The target was a lipocalin-like domain-containing protein from Bacteroidales, possibly a single domain of it. The site combined strand residues, several of them hydrophobic, with neighbouring loops and a helical stretch. All structures and binding outcomes here were computed, and none was measured experimentally.

Target sequence: MKKFLCFSLILLAFACASDPQKEMEKTIVGEWCNPYTYQSTGELKGFHFKKGGDCEAINIPSLELKSWEIKDGYLIVKGQEVAEDGTKEVYETKERIGLLTRDSLSLVVQEANPRLAFLYINAKKLKK

Starting binder, an 81-residue minibinder: QPYKLNRQQMIFYLAYNIYQYEQGNLEFSDLEEAAKHFKPKWQKKFEEALKKGEKKGGKEDKEKLRKETVKELRKLLAELQ

The predicted pose of the binder on its target:
């Protein structure tokens, strides 16, 4: 009885909270920085995801980002990158979100081996 | 057919994977797999750095292999940045 009741309640709860994309969109708003660059240089480098879908790079002069969105569990970031010769190239990435908490964002590079990922830490946590 | 990383992604990805390997959270074979996501010029340099780490560290002492490999990959990261 308890297992069947808990199973039914879990299914109803998942149905009621069946918009995990909307929860991720709320959580990802903020500044996300590479911890290893910060550890070694003191510089916060990464991405600022704004409410409403605008996006800016943090201390990466070559990136002129424009937008972000989450679709089917993937983070899509778009903008332009300034190449070494000064020309602007399309910047567009699509990576599966592996972990997203208040403090950590990981983006999976290879789904068959999720240990191979990008890791970003919320800038508020890094500055503490 | 591996997803290919742009330059900034290669920098962040390499920095993360060096740290994870140094901490023992990745195996040497994970680094070989990671290299496949680099654009051709940098993939070759990554694979060469791994070969140098293996040559200097040897295959028998995992701790020495790890240390020498991390040294070679940090040189690569500096070149990439």
């Amino acid at each position: 009885m308890k297992k069947f009741l808990c199973f039914s309640l879990i299914l109803l709860a998942f149905a009621c909270a069946s918009d995990p994309q909307k929860e991720m969109e709320k959580t990802i708003v903020g500044e996300w920085c590479n911890p290893y660059t910060y550890q070694s240089t003191g510089e916060l480098k990464g991405f600022h995801f704004k409410k409403g879908g605008d996006c800016e790079a943090i201390n990466i002069p070559s990136l002129e980002l424009k937008s972000w969105e989450i679709k089917d569990g993937y983070l899509i970031v778009k903008g332009q990158e300034v190449a070494e010769d000064g020309t602007k190239e399309v910047y567009e990435t699509k990576e599966r979100i592996g972990l997203l908490t208040r403090d950590s964002l990981s983006l999976v590079v290879q789904e068959a081996n999720p240990r191979l990922a990008f890791l970003y830490i919320n800038a508020k946590k890094l500055k503490k | 057919q591996p997803y290919k990383l742009n330059r900034q992604q290669m920098i962040f990805y390499l920095a993360y994977n060096i740290y994870q390997y140094e901490q023992g959270n990745l195996e040497f074979s994970d680094l070989e797999e990671a290299a496949k996501h680099f654009k051709p010029k940098w993939q070759k340099k990554f694979e060469e750095a791994l070969k140098k780490g293996e040559k200097k560290g040897g295959k028998e002492d995992k701790e020495k292999l790890r240390k020498e490999t991390v040294k070679e990959l940090r040189k690569l990261l500096a070149e990439l940045q």

The binder's first helix lay across the target's Tyr36, Phe118 and Tyr120, while its second met the region from Val109 to Leu116. Each mutant was made from the running best and compared with it.

## Mutant 1: Y19A

Y19A removed a ring from the binder's first helix that had rested on the target's Tyr36. Predicted binding was essentially unchanged, and the starting design stayed. Alanine still touched Tyr36, suggesting that the ring was dispensable.

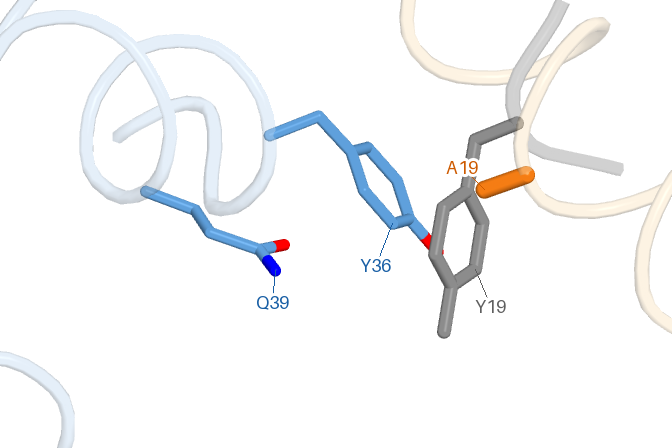
Y19A beside target Tyr36 and Gln39, with the old side chain gray, the new one orange and target residues blue. Here and below, any dashes link polar atoms that lie close in one sampled model; a bond that most other predictions lack is treated as absent in the text.

## Mutant 2: G57A

G57A added a methyl group to the binder's third helix, where Gly57 had no lasting target contact. The edit was predicted to leave binding about the same and was not kept. Alanine also stayed clear of the interface.

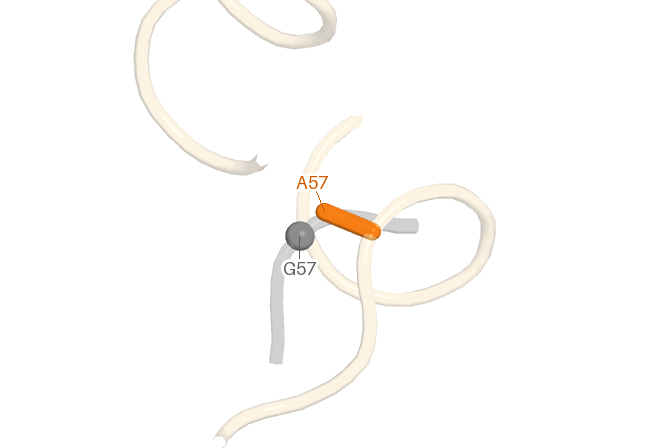
G57A, with no target residue near enough to draw.

## Mutant 3: Y3K

Tyr3, in the binder's opening loop, had hydrogen-bonded to the target's Glu95. Y3K was predicted to improve binding greatly and became the running best. Lysine formed a salt bridge with Glu95 and a hydrogen bond to the backbone of target Lys94. Its charge and reach probably suited this acidic spot, although binder Phe12 lost contact with target Phe118.

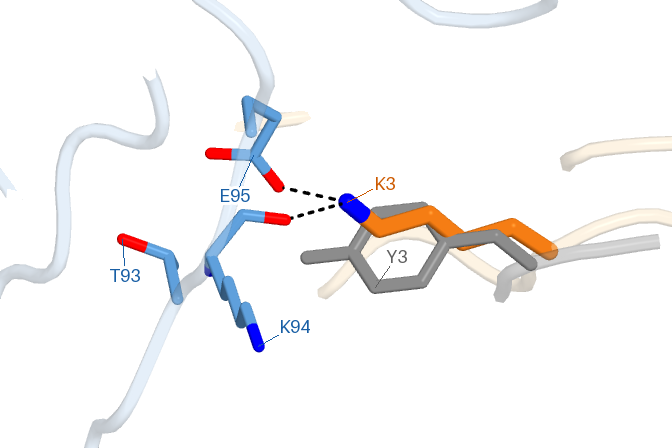
Y3K with target Thr93, Lys94 and Glu95.

## Mutant 4: E33I

E33I replaced a glutamate in the binder's second helix that hydrogen-bonded to target Gln110 and Asn113 and lay against Gln110 and Leu116. Predicted binding hardly moved, so Glu33 stayed. Isoleucine kept only Leu116, and binder His37 lost its bond to Gln110. Hydrophobic packing may have compensated, including new contacts from binder Leu5 to Val109 and Phe12 to Phe118.

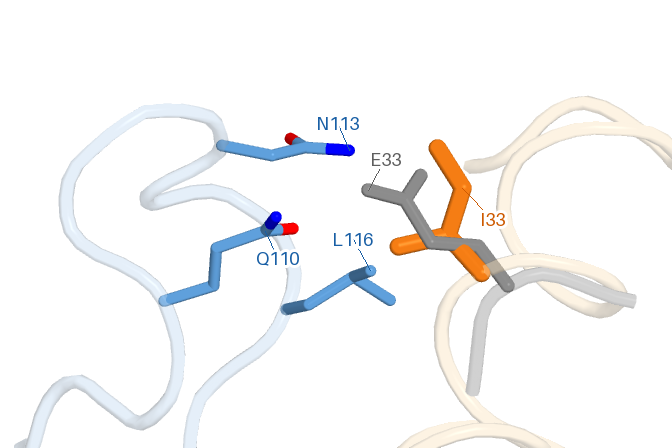
E33I with target Gln110, Asn113 and Leu116.

## Mutant 5: F12V

Phe12, in the binder's first helix, sat among target Asn34, Lys45, Phe47, Ile60 and Tyr120, its backbone hydrogen-bonded to Asn34. F12V was predicted to impair binding and was dropped. Valine touched Asn34, Phe118 and Tyr120 but lost the other partners and the backbone bond. It was probably too small to fill the space.

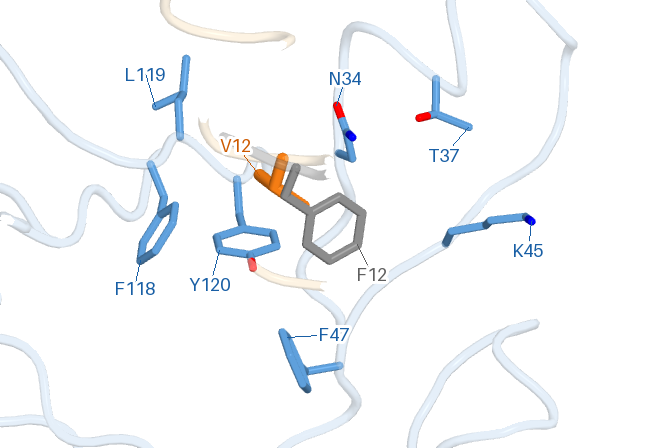
F12V among target Asn34, Lys45, Phe47, Phe118 and Tyr120.

## Mutant 6: D30I

D30I removed an aspartate in the binder's second helix that made a salt bridge with target Arg115 and a hydrogen bond to Asn113. The edit was predicted to impair binding severely, and Asp30 stayed. Isoleucine merely leaned on Arg115, while binder Leu26 lost Arg115 and Leu116, and Glu33 lost its bond to Gln110. The charge pair likely anchored this whole stretch.

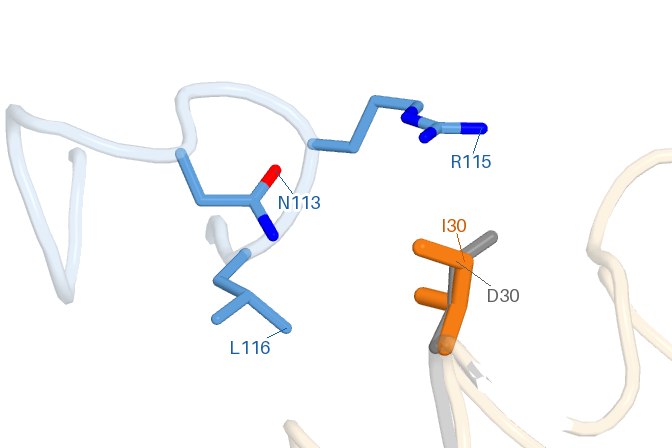
D30I with target Asn113, Arg115 and Leu116.

## Mutant 7: Y19I

Y19I put a branched side chain where binder Tyr19 met target Tyr36. It was predicted to impair binding sharply and was discarded. Isoleucine still touched Tyr36, but binder Phe12 lost Phe47 and its backbone bond to Asn34, while regaining Phe118. Since alanine had been tolerated, branching close to the backbone may have disturbed how the helix sat.

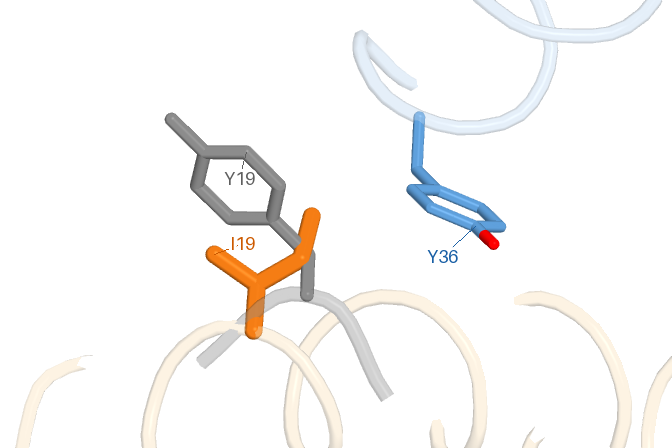
Y19I against target Tyr36.

## Mutant 8: K3Q

Binder Lys3 held the target's Glu95 and the backbone of Lys94. K3Q, which removed the charge, was predicted to impair binding, so lysine remained. Glutamine only grazed both residues. With neutral tyrosine also inferior, positive charge appeared to be what this position needed.

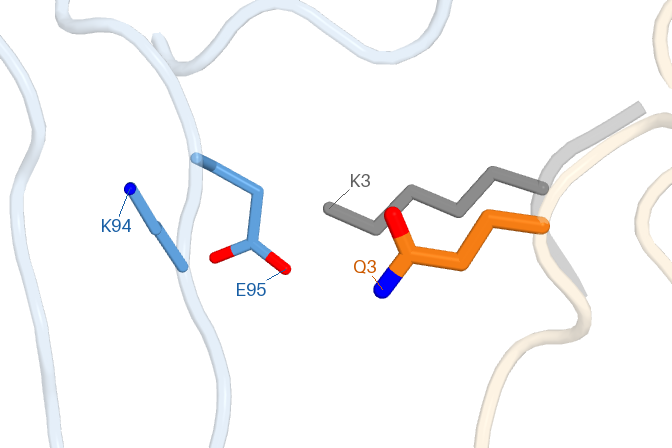
K3Q near target Lys94 and Glu95.

## Mutant 9: R74K

R74K exchanged basic residues in the binder's fourth helix, where Arg74 had no persistent target contact. This was predicted to impair binding greatly and was not adopted. Lysine made no steady contact either, so the interface offered no explanation.

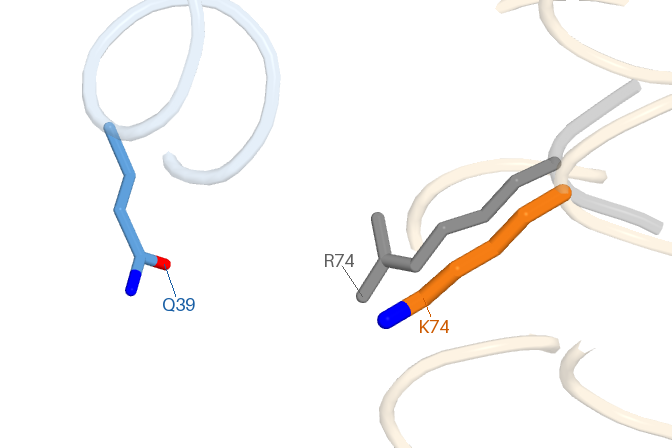
R74K with target Gln39.

## Mutant 10: Y16F

Y16F removed the hydroxyl from Tyr16, which packed from the binder's first helix against target Tyr36, Ala117 and Leu119. The mutant was predicted to improve binding and became the running best, carrying Lys3 with it. Phenylalanine kept the same partners, while binder Phe12 regained Phe118 and Glu33 added packing on Asn113. This largely nonpolar patch probably preferred a ring without a polar tip.

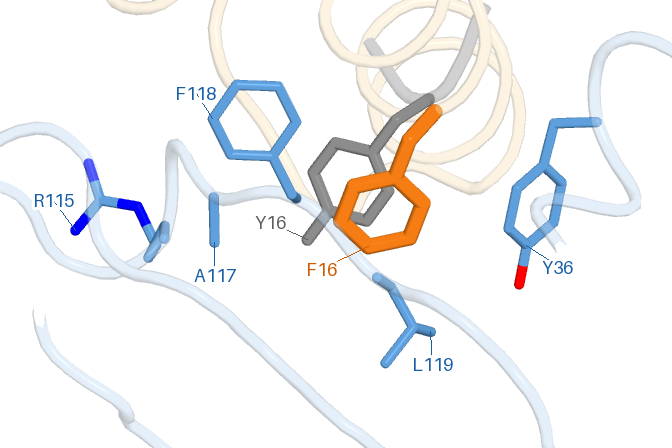
Y16F with target Tyr36, Ala117, Phe118 and Leu119.

## Mutant 11: E33N

Binder Glu33 now lay against target Gln110, Asn113 and Leu116, hydrogen-bonding to the first two. Shortening it with E33N was predicted to impair binding heavily, and the edit was dropped. Asparagine only brushed Asn113 and Leu116, and binder His37 lost its bond to Gln110. Isoleucine had shed those hydrogen bonds without penalty, so the difference may have been packing on Leu116.

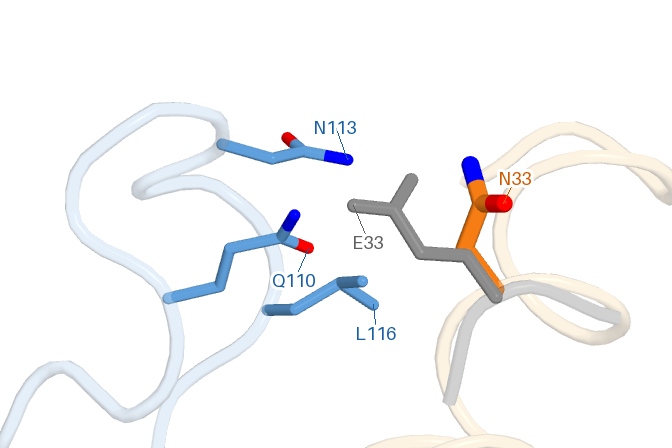
E33N with target Gln110, Asn113 and Leu116.

## Mutant 12: F12D

F12D introduced an acid where binder Phe12 touched target Asn34, Lys45, Phe47, Ile60, Phe118 and Tyr120. It was predicted to impair binding, leaving the running best in place. Aspartate hydrogen-bonded to Asn34 and Tyr120 and packed on Phe118 and Tyr120 but, like valine, missed Lys45, Phe47 and Ile60. Polar bonds apparently could not replace the ring's bulk.

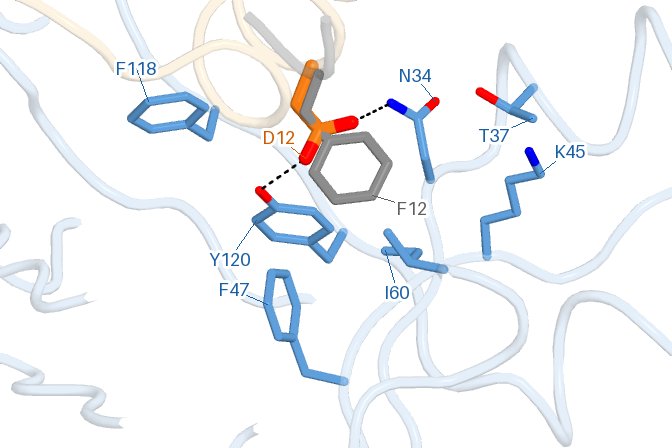
F12D among target Asn34, Lys45, Phe47, Ile60, Phe118 and Tyr120.

## Mutant 13: N17Y

Asn17, in the binder's first helix, only skimmed target Arg115, Leu116 and Ala117. Enlarging it with N17Y was predicted to impair binding markedly, so asparagine stayed. Tyrosine gained packing on Leu116, but binder Lys3 lost its salt bridge, Gln9 lost Thr93, and Phe12 lost its backbone bond to Asn34. The ring may have nudged the helix out of position.

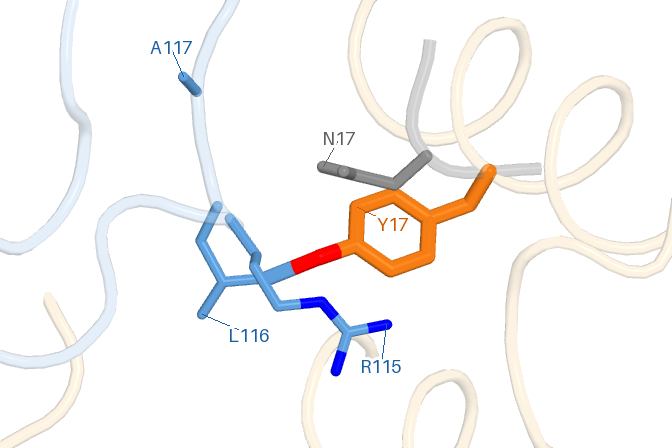
N17Y beside target Arg115, Leu116 and Ala117.

## Mutant 14: F16I

F16I replaced the binder ring that contacted target Tyr36, Ala117 and Leu119. The substitution was predicted to impair binding and was set aside. Isoleucine reached Tyr36 and Leu119 but not Ala117, and binder Glu33 stopped packing on Asn113. Hydrophobicity alone seemed insufficient without the ring's span.

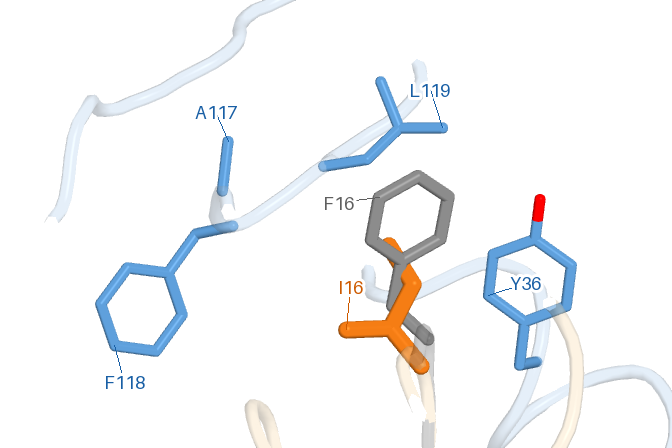
F16I with target Tyr36, Ala117 and Leu119.

## Mutant 15: Y13H

Tyr13, in the binder's first helix, nestled against target Val109, Leu116, Ala117 and Phe118. Y13H left predicted binding about level and was not carried forward. Histidine kept those partners and hydrogen-bonded to the Ala117 backbone. Losses elsewhere, including binder Phe12 on Phe118 and Leu26 on Leu116, may have cancelled that gain.

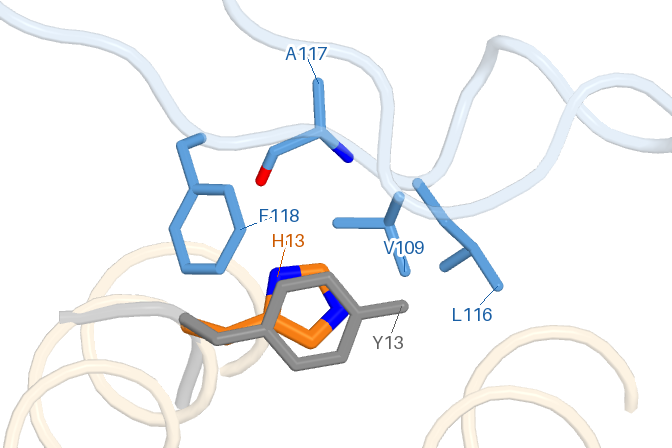
Y13H with target Val109, Leu116, Ala117 and Phe118.

## Mutant 16: Q81N

Q81N shortened the binder's last residue, which hydrogen-bonded to target Ser40. No appreciable change in binding was predicted, and Gln81 stayed. Asparagine made only glancing contact with Ser40 and Thr41, so that terminal bond probably contributed little.

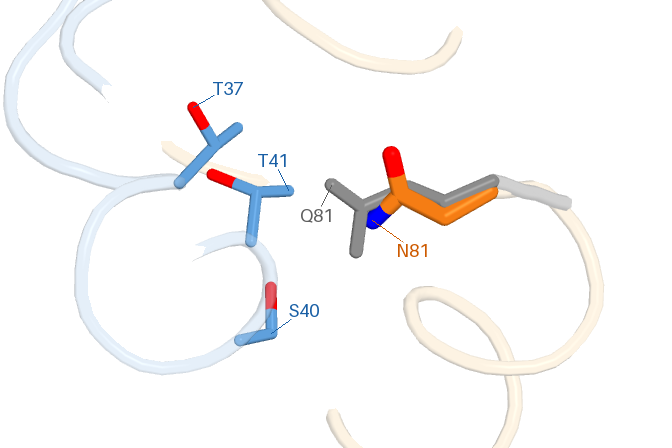
Q81N near target Thr37, Ser40 and Thr41.

## Mutant 17: H37Y

His37, in the binder's second helix, touched target Val109 and Gln110 and hydrogen-bonded to the latter. H37Y was predicted to impair binding and was not kept. Tyrosine instead bonded to Asn113 and rested on Leu116, and the binder shifted. Binder Lys3 left Lys94 and Glu95, and Asn6 left Tyr91. New contacts from Gln8 to Phe47 and Tyr120 apparently did not make up for this.

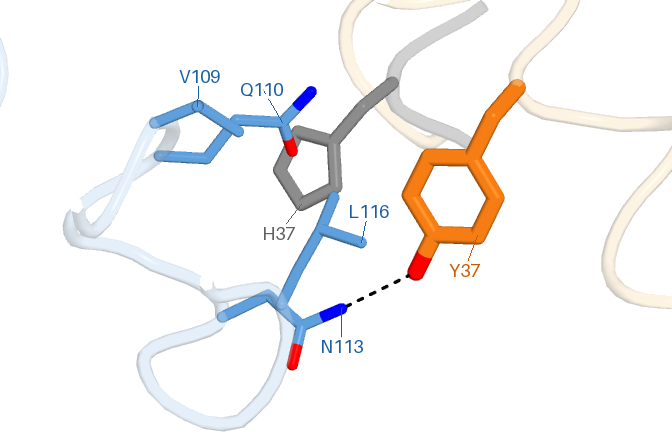
H37Y with target Val109, Gln110, Asn113 and Leu116.

## The final design

The best design carried Y3K and Y16F. It was predicted to bind far better than the start, with a confidently modelled interface.

Final sequence: QPKKLNRQQMIFYLAFNIYQYEQGNLEFSDLEEAAKHFKPKWQKKFEEALKKGEKKGGKEDKEKLRKETVKELRKLLAELQ

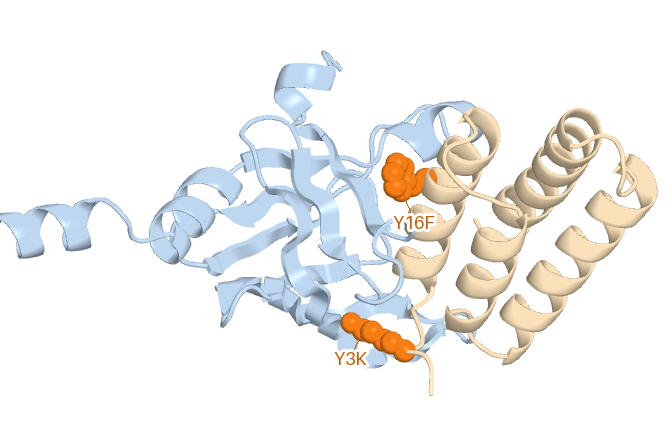
The final complex, with the target pale blue, the binder pale orange and the side chains changed by Y3K and Y16F as orange spheres.

## What this target wants

The predictions favored an aromatic first helix flanked by charge pairs. Binder position 12 needed a large ring reaching target Phe47, Ile60 and Tyr120, and position 16 did best with phenylalanine across Tyr36, Ala117 and Leu119. Position 13 accepted tyrosine or histidine. On the flanks, the predictions favored lysine at binder position 3 facing target Glu95, and aspartate at 30 facing Arg115. Position 33 accepted glutamate or isoleucine, both of which packed on target Leu116.

The predictions disfavored smaller side chains at binder positions 12 and 16, neutral replacements at 3 and 30, asparagine at 33, and tyrosine at 17 or 37, where new contacts came at the expense of established ones. Position 19 tolerated alanine but not isoleucine. The edits at 57 and 81 mattered little, whereas arginine was favored over lysine at 74 despite making no steady contact with the target.